Mutating a nanobody against YhgF

The target is the protein YhgF from Bacillota, possibly just one domain of it: MRPERDPRDELPAPLLKKDVLQLEDLKSGMELQGTVRNVVDFGAFVDIGVKQDGLVHISKLTKRFVKHPLDIVSVGDIVTVWVDSVDKQKGRVSLTMLPPGE

The starting nanobody, numbered sequentially along its chain like the target, is: DVQLVESGGGLVQPGGSLRLSCAYSGSTDGVVNVDWYRQAPGKERELVAGIYLLSAGIADSTNYADSVKGRFTISRDSAKNTVYLQMNSLKPEDTAVYYCNANVERGGRYYKYWGQGTQVTVSS

This is the structural model for those sequences.
């Protein structure tokens, strides 16, 4: 059975001081993997490794019509997201599940 | 509690414009997202546009259904606790009751509040 991780660890090089992303590290267009933490009528909140979850609005879950976000995602799903906007003052992050340029 | 009042609906010819307003009041500090929905006779309610409210100086995150992109614009006036839907190039298919929906975060929970709706009729 092949391990899912390299024996060197996917962990960072010896000079890396933290594994935790900070809100300040996020840039528009950045691709991240995240875990769906909450699904509400207007979208899904996704944990991308910063303190604040980011919102994927229902219109940004998929290109097709969506009645309810639970039709597309469930709590615990690992999803690919891209950062749309970051608000450091309110601690809000806007995300999309639609690939950029598409 | 948050109370919402829609206004600006009416009768308009195809190709015309209307601006809907959604004024919200009450315990408004927790409002994080405002959506416009519409429901045409015999159809299910559908999302039209949404706005995720960000700080002044940062453009709000706006979202649109494909059927209205390029024709409708959602915006807000934070000083008045009002969200607007500018509807241009209106088509008969846009005929519906339009509802605004505020989503409020409080103590890690999300609560939703609806307005009573405003009728938009696009007819020759």
């Amino acid at each position: 059975m092949r391990p899912e991780r390299d024996p060197r660890d996917e962990l960072p090089a010896p000079l890396l001081k933290k594994d935790v992303l900070q809100l300040e590290d996020l840039k528009s267009g950045m691709e991240l993997q995240g875990t769906v933490r909450n699904v509400v009528d207007f979208g899904a909140f996704v944990d991308i490794g910063v303190k604040q979850d980011g919102l994927v609005h229902i219109s940004k879950l998929t290109k097709r019509f969506v009645k309810h976000p639970l039709d597309i995602v469930s709590v615990g799903d690992i999803v690919t997201v891209w950062v749309d906007s970051v608000d450091k003052q309110k601690g809000r992050v806007s995300l999309t599940m639609l690939p950029p340029g598409e | 509690d948050v109370q919402l009042v829609e206004s600006g609906g009416g009768l308009v010819q195809p190709g015309g414009s209307l601006r809907l307003s959604c004024a919200y009041s009450g315990s408004t500090d927790g409002v994080v997202n405002v959506d416009w929905y519409r429901q045409a006779p015999g159809k299910e309610r559908e999302l039209v546009a949404g706005i995720y409210l960000l700080s002044a100086g940062i453009a709000d995150s706006t979202n649109y259904a494909d059927s209205v992109k390029g024709r409708f614009t959602i915006s807000r006036d934070s000083a008045k606790n009002t969200v607007y839907l500018q509807m241009n190039s209106l088509k008969p298919e846009d005929t519906a009751v339009y509802y605004c929906n505020a989503n409020v975060e409080r103590g890690g929970r999300y609560y939703k509040y609806w307005g009573q709706g405003t009728q938009v009729t696009v007819s020759s």

Nothing here is measured in a lab: the structures and the effect of each mutation are all computer predictions.

What does L53Y, in the nanobody's CDR2 loop, do to the starting design?

Result: The mutation is predicted to be deleterious. L53 hydrogen-bonds to target R92 through its backbone, and with tyrosine the model finds no convincing way to dock the nanobody. Tyrosine has the same backbone, so its bulky ring may be disturbing how the loop sits. The starting design remains the current lead.

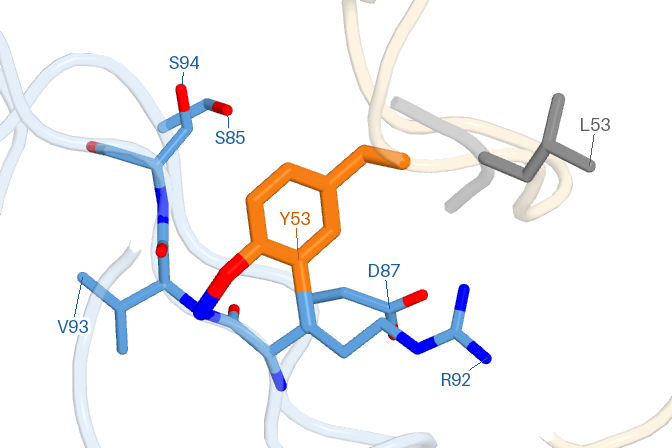
Binder L53Y near target D87, R92 and S94, with the old side chain in gray, the new one in orange and target residues in blue. Each close-up shows one of several predicted models, with close polar atoms joined by dashes; the discussion ignores those that don't recur across predictions.

How does the design fare with N33M in CDR1?

Result: It is less likely to bind, by the model, and the mutation is dropped. N33 rests against the ring of target F42. Methionine might seem a natural partner for an aromatic ring, but the complex becomes uncertain, perhaps because the spot suits a short, polar side chain.

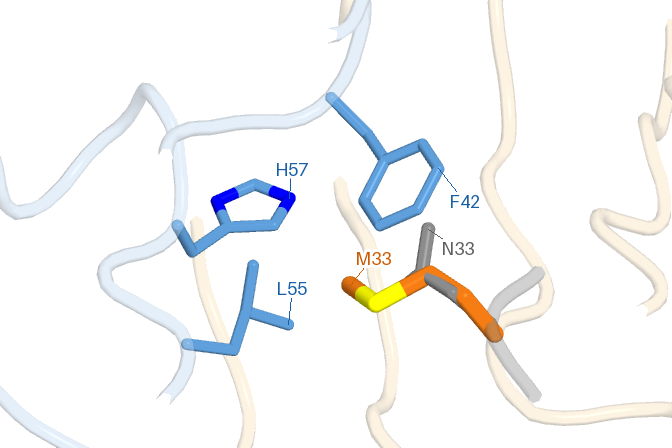
Binder N33M with target F42, L55 and H57.

What happens with S55L, back in CDR2?

Result: The modelled interaction gets weaker, so serine stays. Binder S55 hydrogen-bonds to target D87 and Q89, lies against Q89, and also takes part in a backbone hydrogen bond with D87. Leucine has no hydroxyl to offer these polar partners, which may be why no reliable docking emerges.

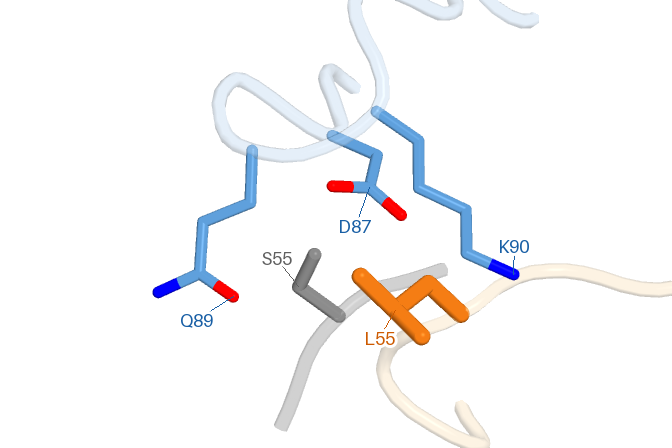
Binder S55L with target D87, Q89 and K90.

Does N103R in CDR3 change the prediction?

Result: Yes, it is predicted to be deleterious and is set aside. N103 is another binder residue lying against target F42. Arginine could in principle pair with the neighboring target D41, but the model cannot place this design with confidence. The long, flexible side chain may fit poorly so close to the ring.

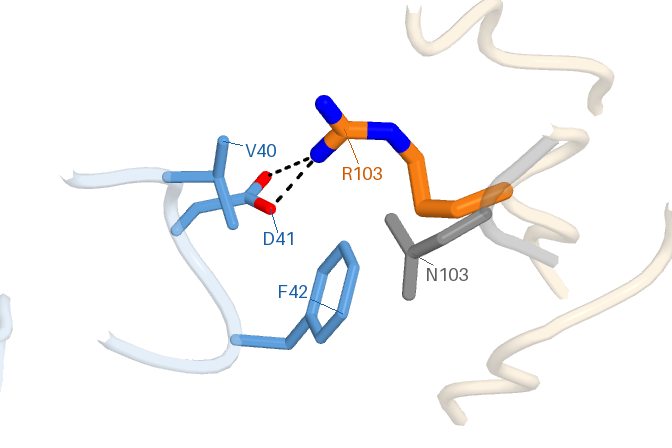
Binder N103R with target V40, D41 and F42.

What about N33P, another substitution in CDR1?

Result: The model rates this design as less likely to bind than the current lead. The asparagine that meets target F42 is gone, and no dependable arrangement takes its place. Proline restricts the backbone and removes its NH group, though the similar outcome with methionine suggests that losing asparagine may itself be the problem.

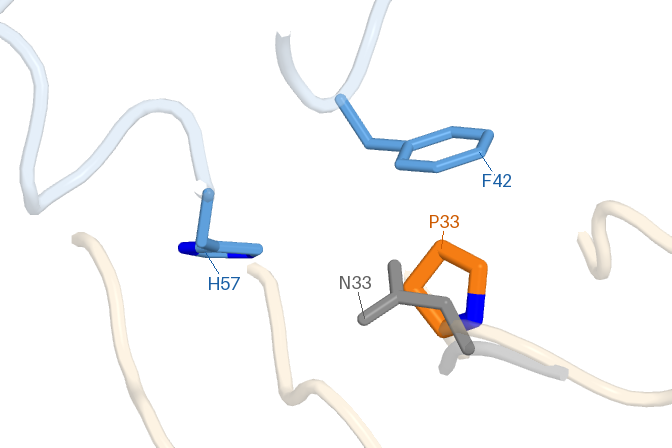
Binder N33P with target F42 and H57.

Where does D35I, also in CDR1, take the design?

Result: Toward a weaker modelled interaction, so it is not kept. D35 hydrogen-bonds to target H57, which an isoleucine side chain cannot do. The new design has no trustworthy docking, leaving it open whether the cause is the missing bond or the arrival of a branched, greasy group.

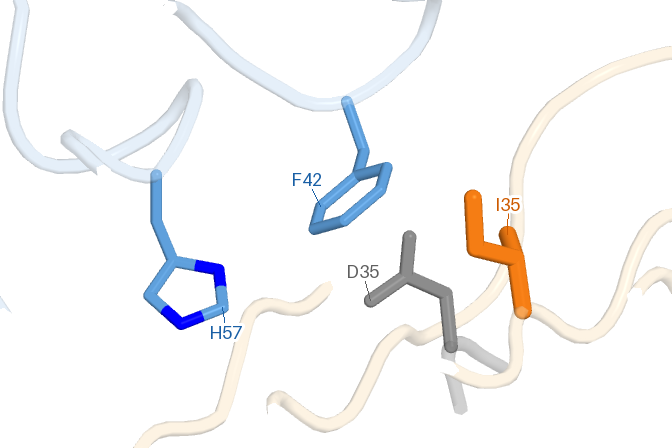
Binder D35I with target F42 and H57.

How does S55V in CDR2 compare with the current lead?

Result: Valine is predicted to be deleterious and is discarded. It is smaller than leucine, yet the model is again unsure where the nanobody goes. Neither side chain can reproduce serine's hydrogen bonds to target D87 and Q89, which points to polarity as a likely requirement.

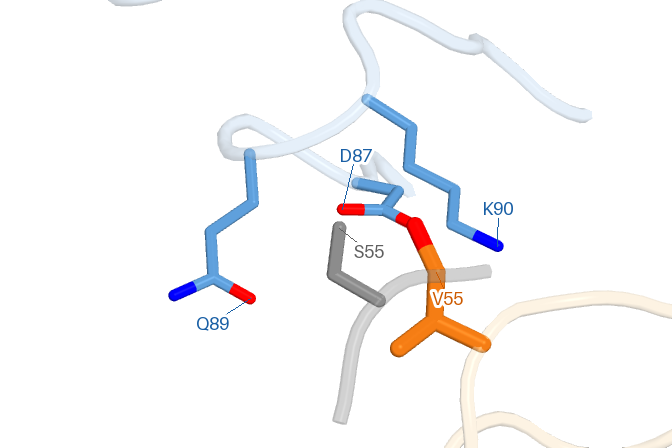
Binder S55V with target D87, Q89 and K90.

What is the effect of Y52H in CDR2?

Result: It is predicted to be neutral, and the current lead stands. Y52 lies against target L55 and R92, while the smaller histidine keeps only the contact with L55. Elsewhere, binder D35 and L47 lose touch with target H57, and the salt bridge from binder E44 to target K67 disappears.

Since these losses cost little overall, the contacts seem dispensable. That also makes the lost hydrogen bond a less convincing explanation for D35I.

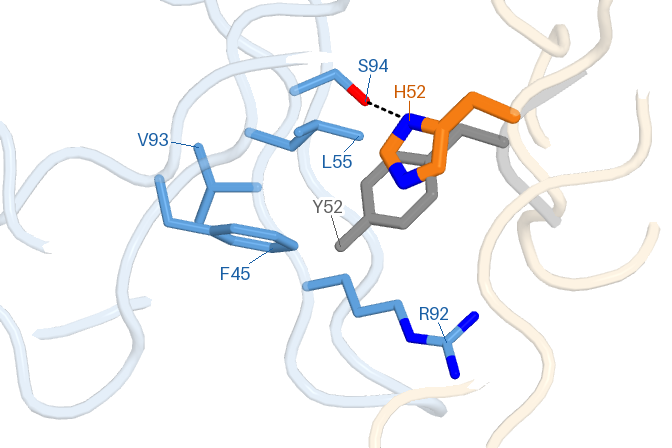
Binder Y52H with target F45, L55, R92 and S94.

What comes of I58R, further along CDR2?

Result: This design is less likely to bind, by the model, so isoleucine stays. Binder I58 sits against target D87, and a salt bridge from arginine looks plausible on paper. Instead, the docking becomes unreliable. Target K88 and R92 are also nearby, so an added positive charge may be unwelcome, although the contacts do not establish this.

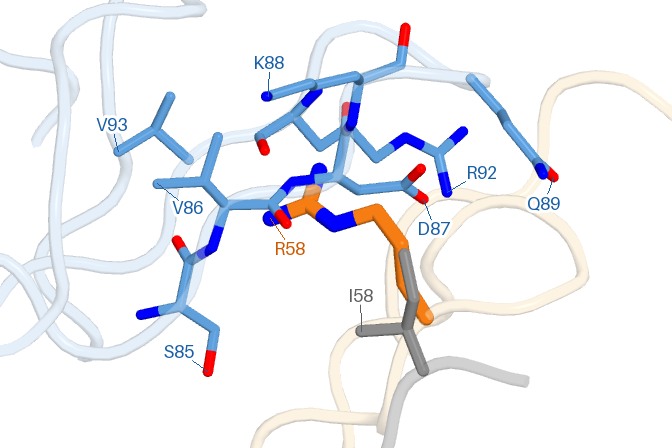
Binder I58R, with the variant laid onto the earlier design's pose, near target D87, K88 and R92.

And what does S55A do in the same loop?

Result: The modelled interaction gets weaker, and the mutation is left behind. Alanine is essentially serine without its hydroxyl, so crowding is an unlikely reason for the failure to find a clear docking. Together with leucine and valine, it suggests that binder position 55 needs a side chain that can hydrogen-bond, as serine does with target D87 and Q89.

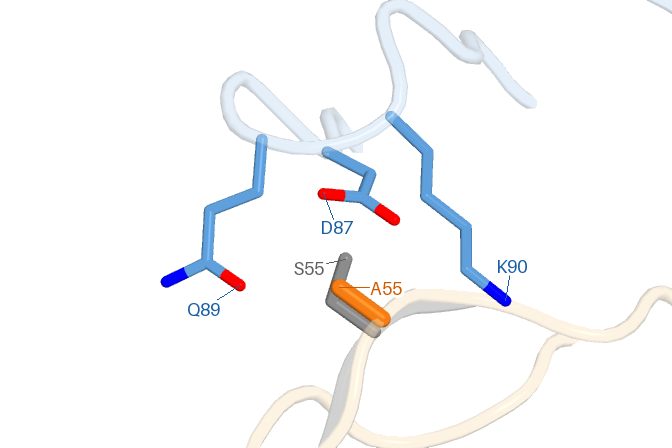
Binder S55A, with the variant laid onto the earlier design's pose, beside target D87, Q89 and K90.

How does the model respond to Y110I in CDR3?

Result: The mutation is predicted to be beneficial, and this design becomes the current lead. Y110 lies on a hydrophobic patch formed by target V40, F42 and F45, whereas isoleucine only grazes V40 and F42. The new contacts appear elsewhere: binder Y52 reaches target F42, binder S61 meets target H57, and binder N63 meets target I58. The D35 and L47 contacts with target H57 go, as does the E44 salt bridge to target K67.

Less contact at the mutated position does not itself explain the gain. One possibility is that removing the large ring lets the rest of the nanobody settle more comfortably.

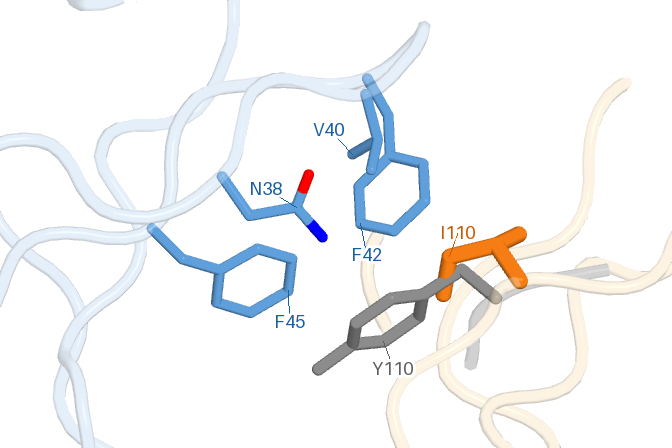
Binder Y110I with target V40, F42 and F45.

With I110 in place, what does N103H in CDR3 do?

Result: The modelled interaction gets stronger, and the current lead now carries both mutations. Asparagine contacts only target F42. Histidine keeps that contact, and also lies against target D41 and hydrogen-bonds to it. A compact ring with polar nitrogens seems well suited to an aromatic residue next to an acid, in a way that the longer arginine, tried on the starting design, was not.

Other contacts adjust too. Binder Y52 reaches target H57, and binder E105 forms a salt bridge with target R92. Binder V32 leaves R92, while the backbone hydrogen bond of binder L53 switches from R92 to target K90.

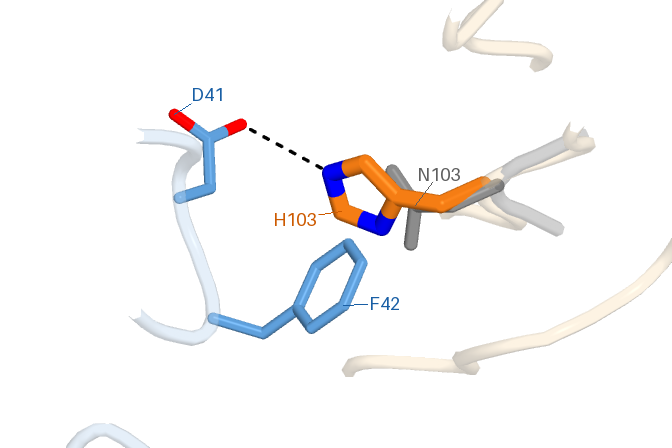
Binder N103H with target D41 and F42.

What happens when N33F is added to CDR1 of this lead?

Result: The design is far less likely to bind, by the model, and N33 is retained. Stacking a phenylalanine on target F42 sounds attractive, but no credible complex results. Methionine, proline and phenylalanine all fall short here, suggesting that asparagine's compact, polar shape matters, either for fitting beside F42 or for supporting the nanobody's own loop.

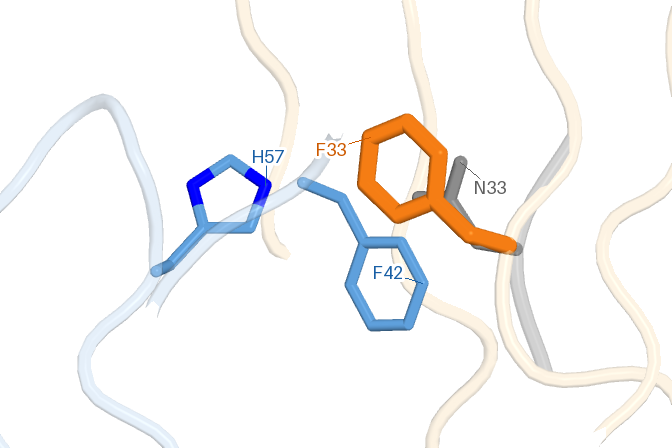
Binder N33F, with the variant laid onto the earlier design's pose, near target F42 and H57.

How does S55N in CDR2 fare?

Result: It is predicted to be beneficial and joins the current lead. The nanobody shifts on the target, and position 55 trades serine's bonds to target D87 and Q89 for a hydrogen bond to target S94. Binder L54 now lies against target R92, and binder A56 against target S85 and V86. Several contacts lapse: binder L53 with target K90, binder I58 with target D87, and binder E105 with target R92.

Asparagine retains the hydrogen-bonding ability that leucine, valine and alanine lack. Its amide appears to favor a different partner, seating CDR2 against the target's strands.

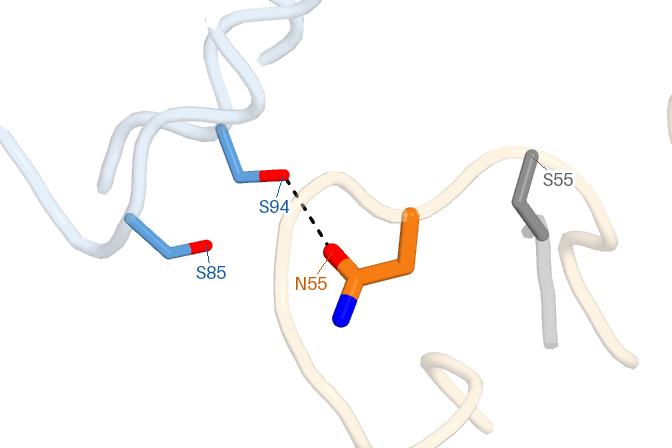
Binder S55N, with the old binder laid onto the new pose, near target S85 and S94.

What does L53F do to this version of CDR2?

Result: The mutation is predicted to be deleterious and is not carried forward. Neither leucine nor phenylalanine makes a consistent target contact here, yet the nanobody moves. Binder N55 leaves target S94 to lie against and hydrogen-bond to target D87, while binder L54 loses target R92 and binder A56 loses target S85. As with tyrosine earlier, an aromatic ring at position 53 may act indirectly by changing the loop's shape.

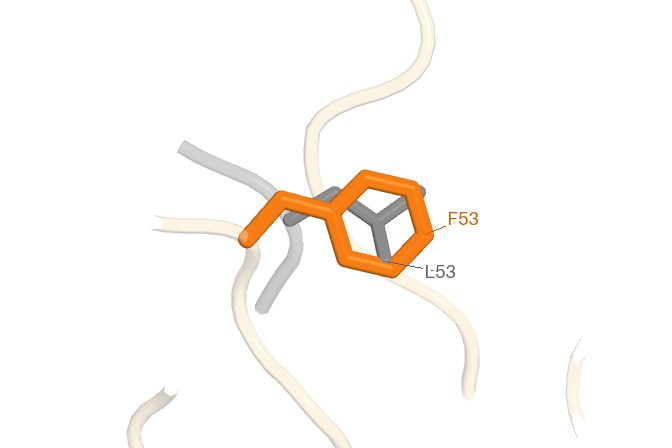
Binder L53F, with no target residue close enough to be drawn.

How does N55T in CDR2 compare with the current lead?

Result: The modelled interaction gets weaker, so asparagine stays. The nanobody shifts, and threonine gives up target S94 to behave much like the original serine, with side-chain and backbone hydrogen bonds to target D87 and a contact with Q89. Binder I58 returns to target D87, and binder T62 gains a backbone hydrogen bond to target S59. However, binder L54 parts from target R92, and binder A56 from target S85 and V86. A hydroxyl seems to support the older arrangement, which the model likes less.

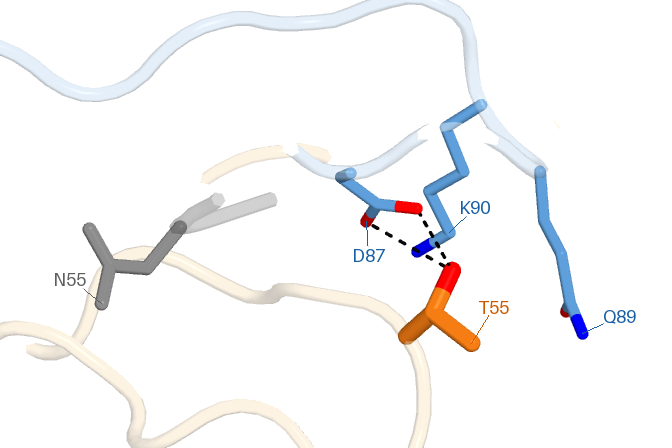
Binder N55T, with the old binder laid onto the new pose, near target D87, Q89 and K90.

The best design overall combines Y110I, N103H and S55N. Its interface is confidently modelled, and it is predicted to be far more likely to bind than the starting nanobody.

Its sequence is: DVQLVESGGGLVQPGGSLRLSCAYSGSTDGVVNVDWYRQAPGKERELVAGIYLLNAGIADSTNYADSVKGRFTISRDSAKNTVYLQMNSLKPEDTAVYYCNAHVERGGRIYKYWGQGTQVTVSS

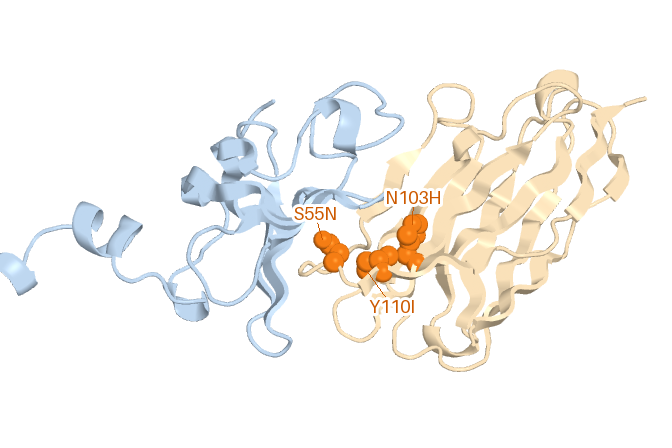
The whole final complex, with the target in pale blue, the binder in pale orange and the side chains that differ from the start as orange spheres.

So what does YhgF want from a binder? At the target loop bearing D41 and F42, the predictions favor a mix of packing and polar contacts. Binder V32, N33, Y52 and H103 gather around F42, while H103 hydrogen-bonds to D41 and binder K112 forms a salt bridge with it. Asparagine is the preferred choice at binder position 33, histidine at 103, and isoleucine rather than tyrosine at 110.

Along the target's strands, the predictions favor a close-fitting CDR2. Binder N55 hydrogen-bonds to target S94, and binder L54 rests on target R92. The small binder A56 nestles among target S85, V86, D87, R92 and V93 with a backbone hydrogen bond to S94, and binder G57 makes another to S85. Binder Y52 also covers target L55 and H57, although histidine serves about as well in the starting design. The framework completes the interface, with binder S61 on target H57, N63 on target I58, and L47 and A65 on target F65.

The predictions argue against nonpolar side chains at binder positions 33 and 55, aromatic rings at 53, isoleucine at 35, and arginine at 58 or 103. They favor compact side chains with well-placed hydrogen bonds over extra bulk or positive charge, even where a nearby target ring or acid makes those look tempting.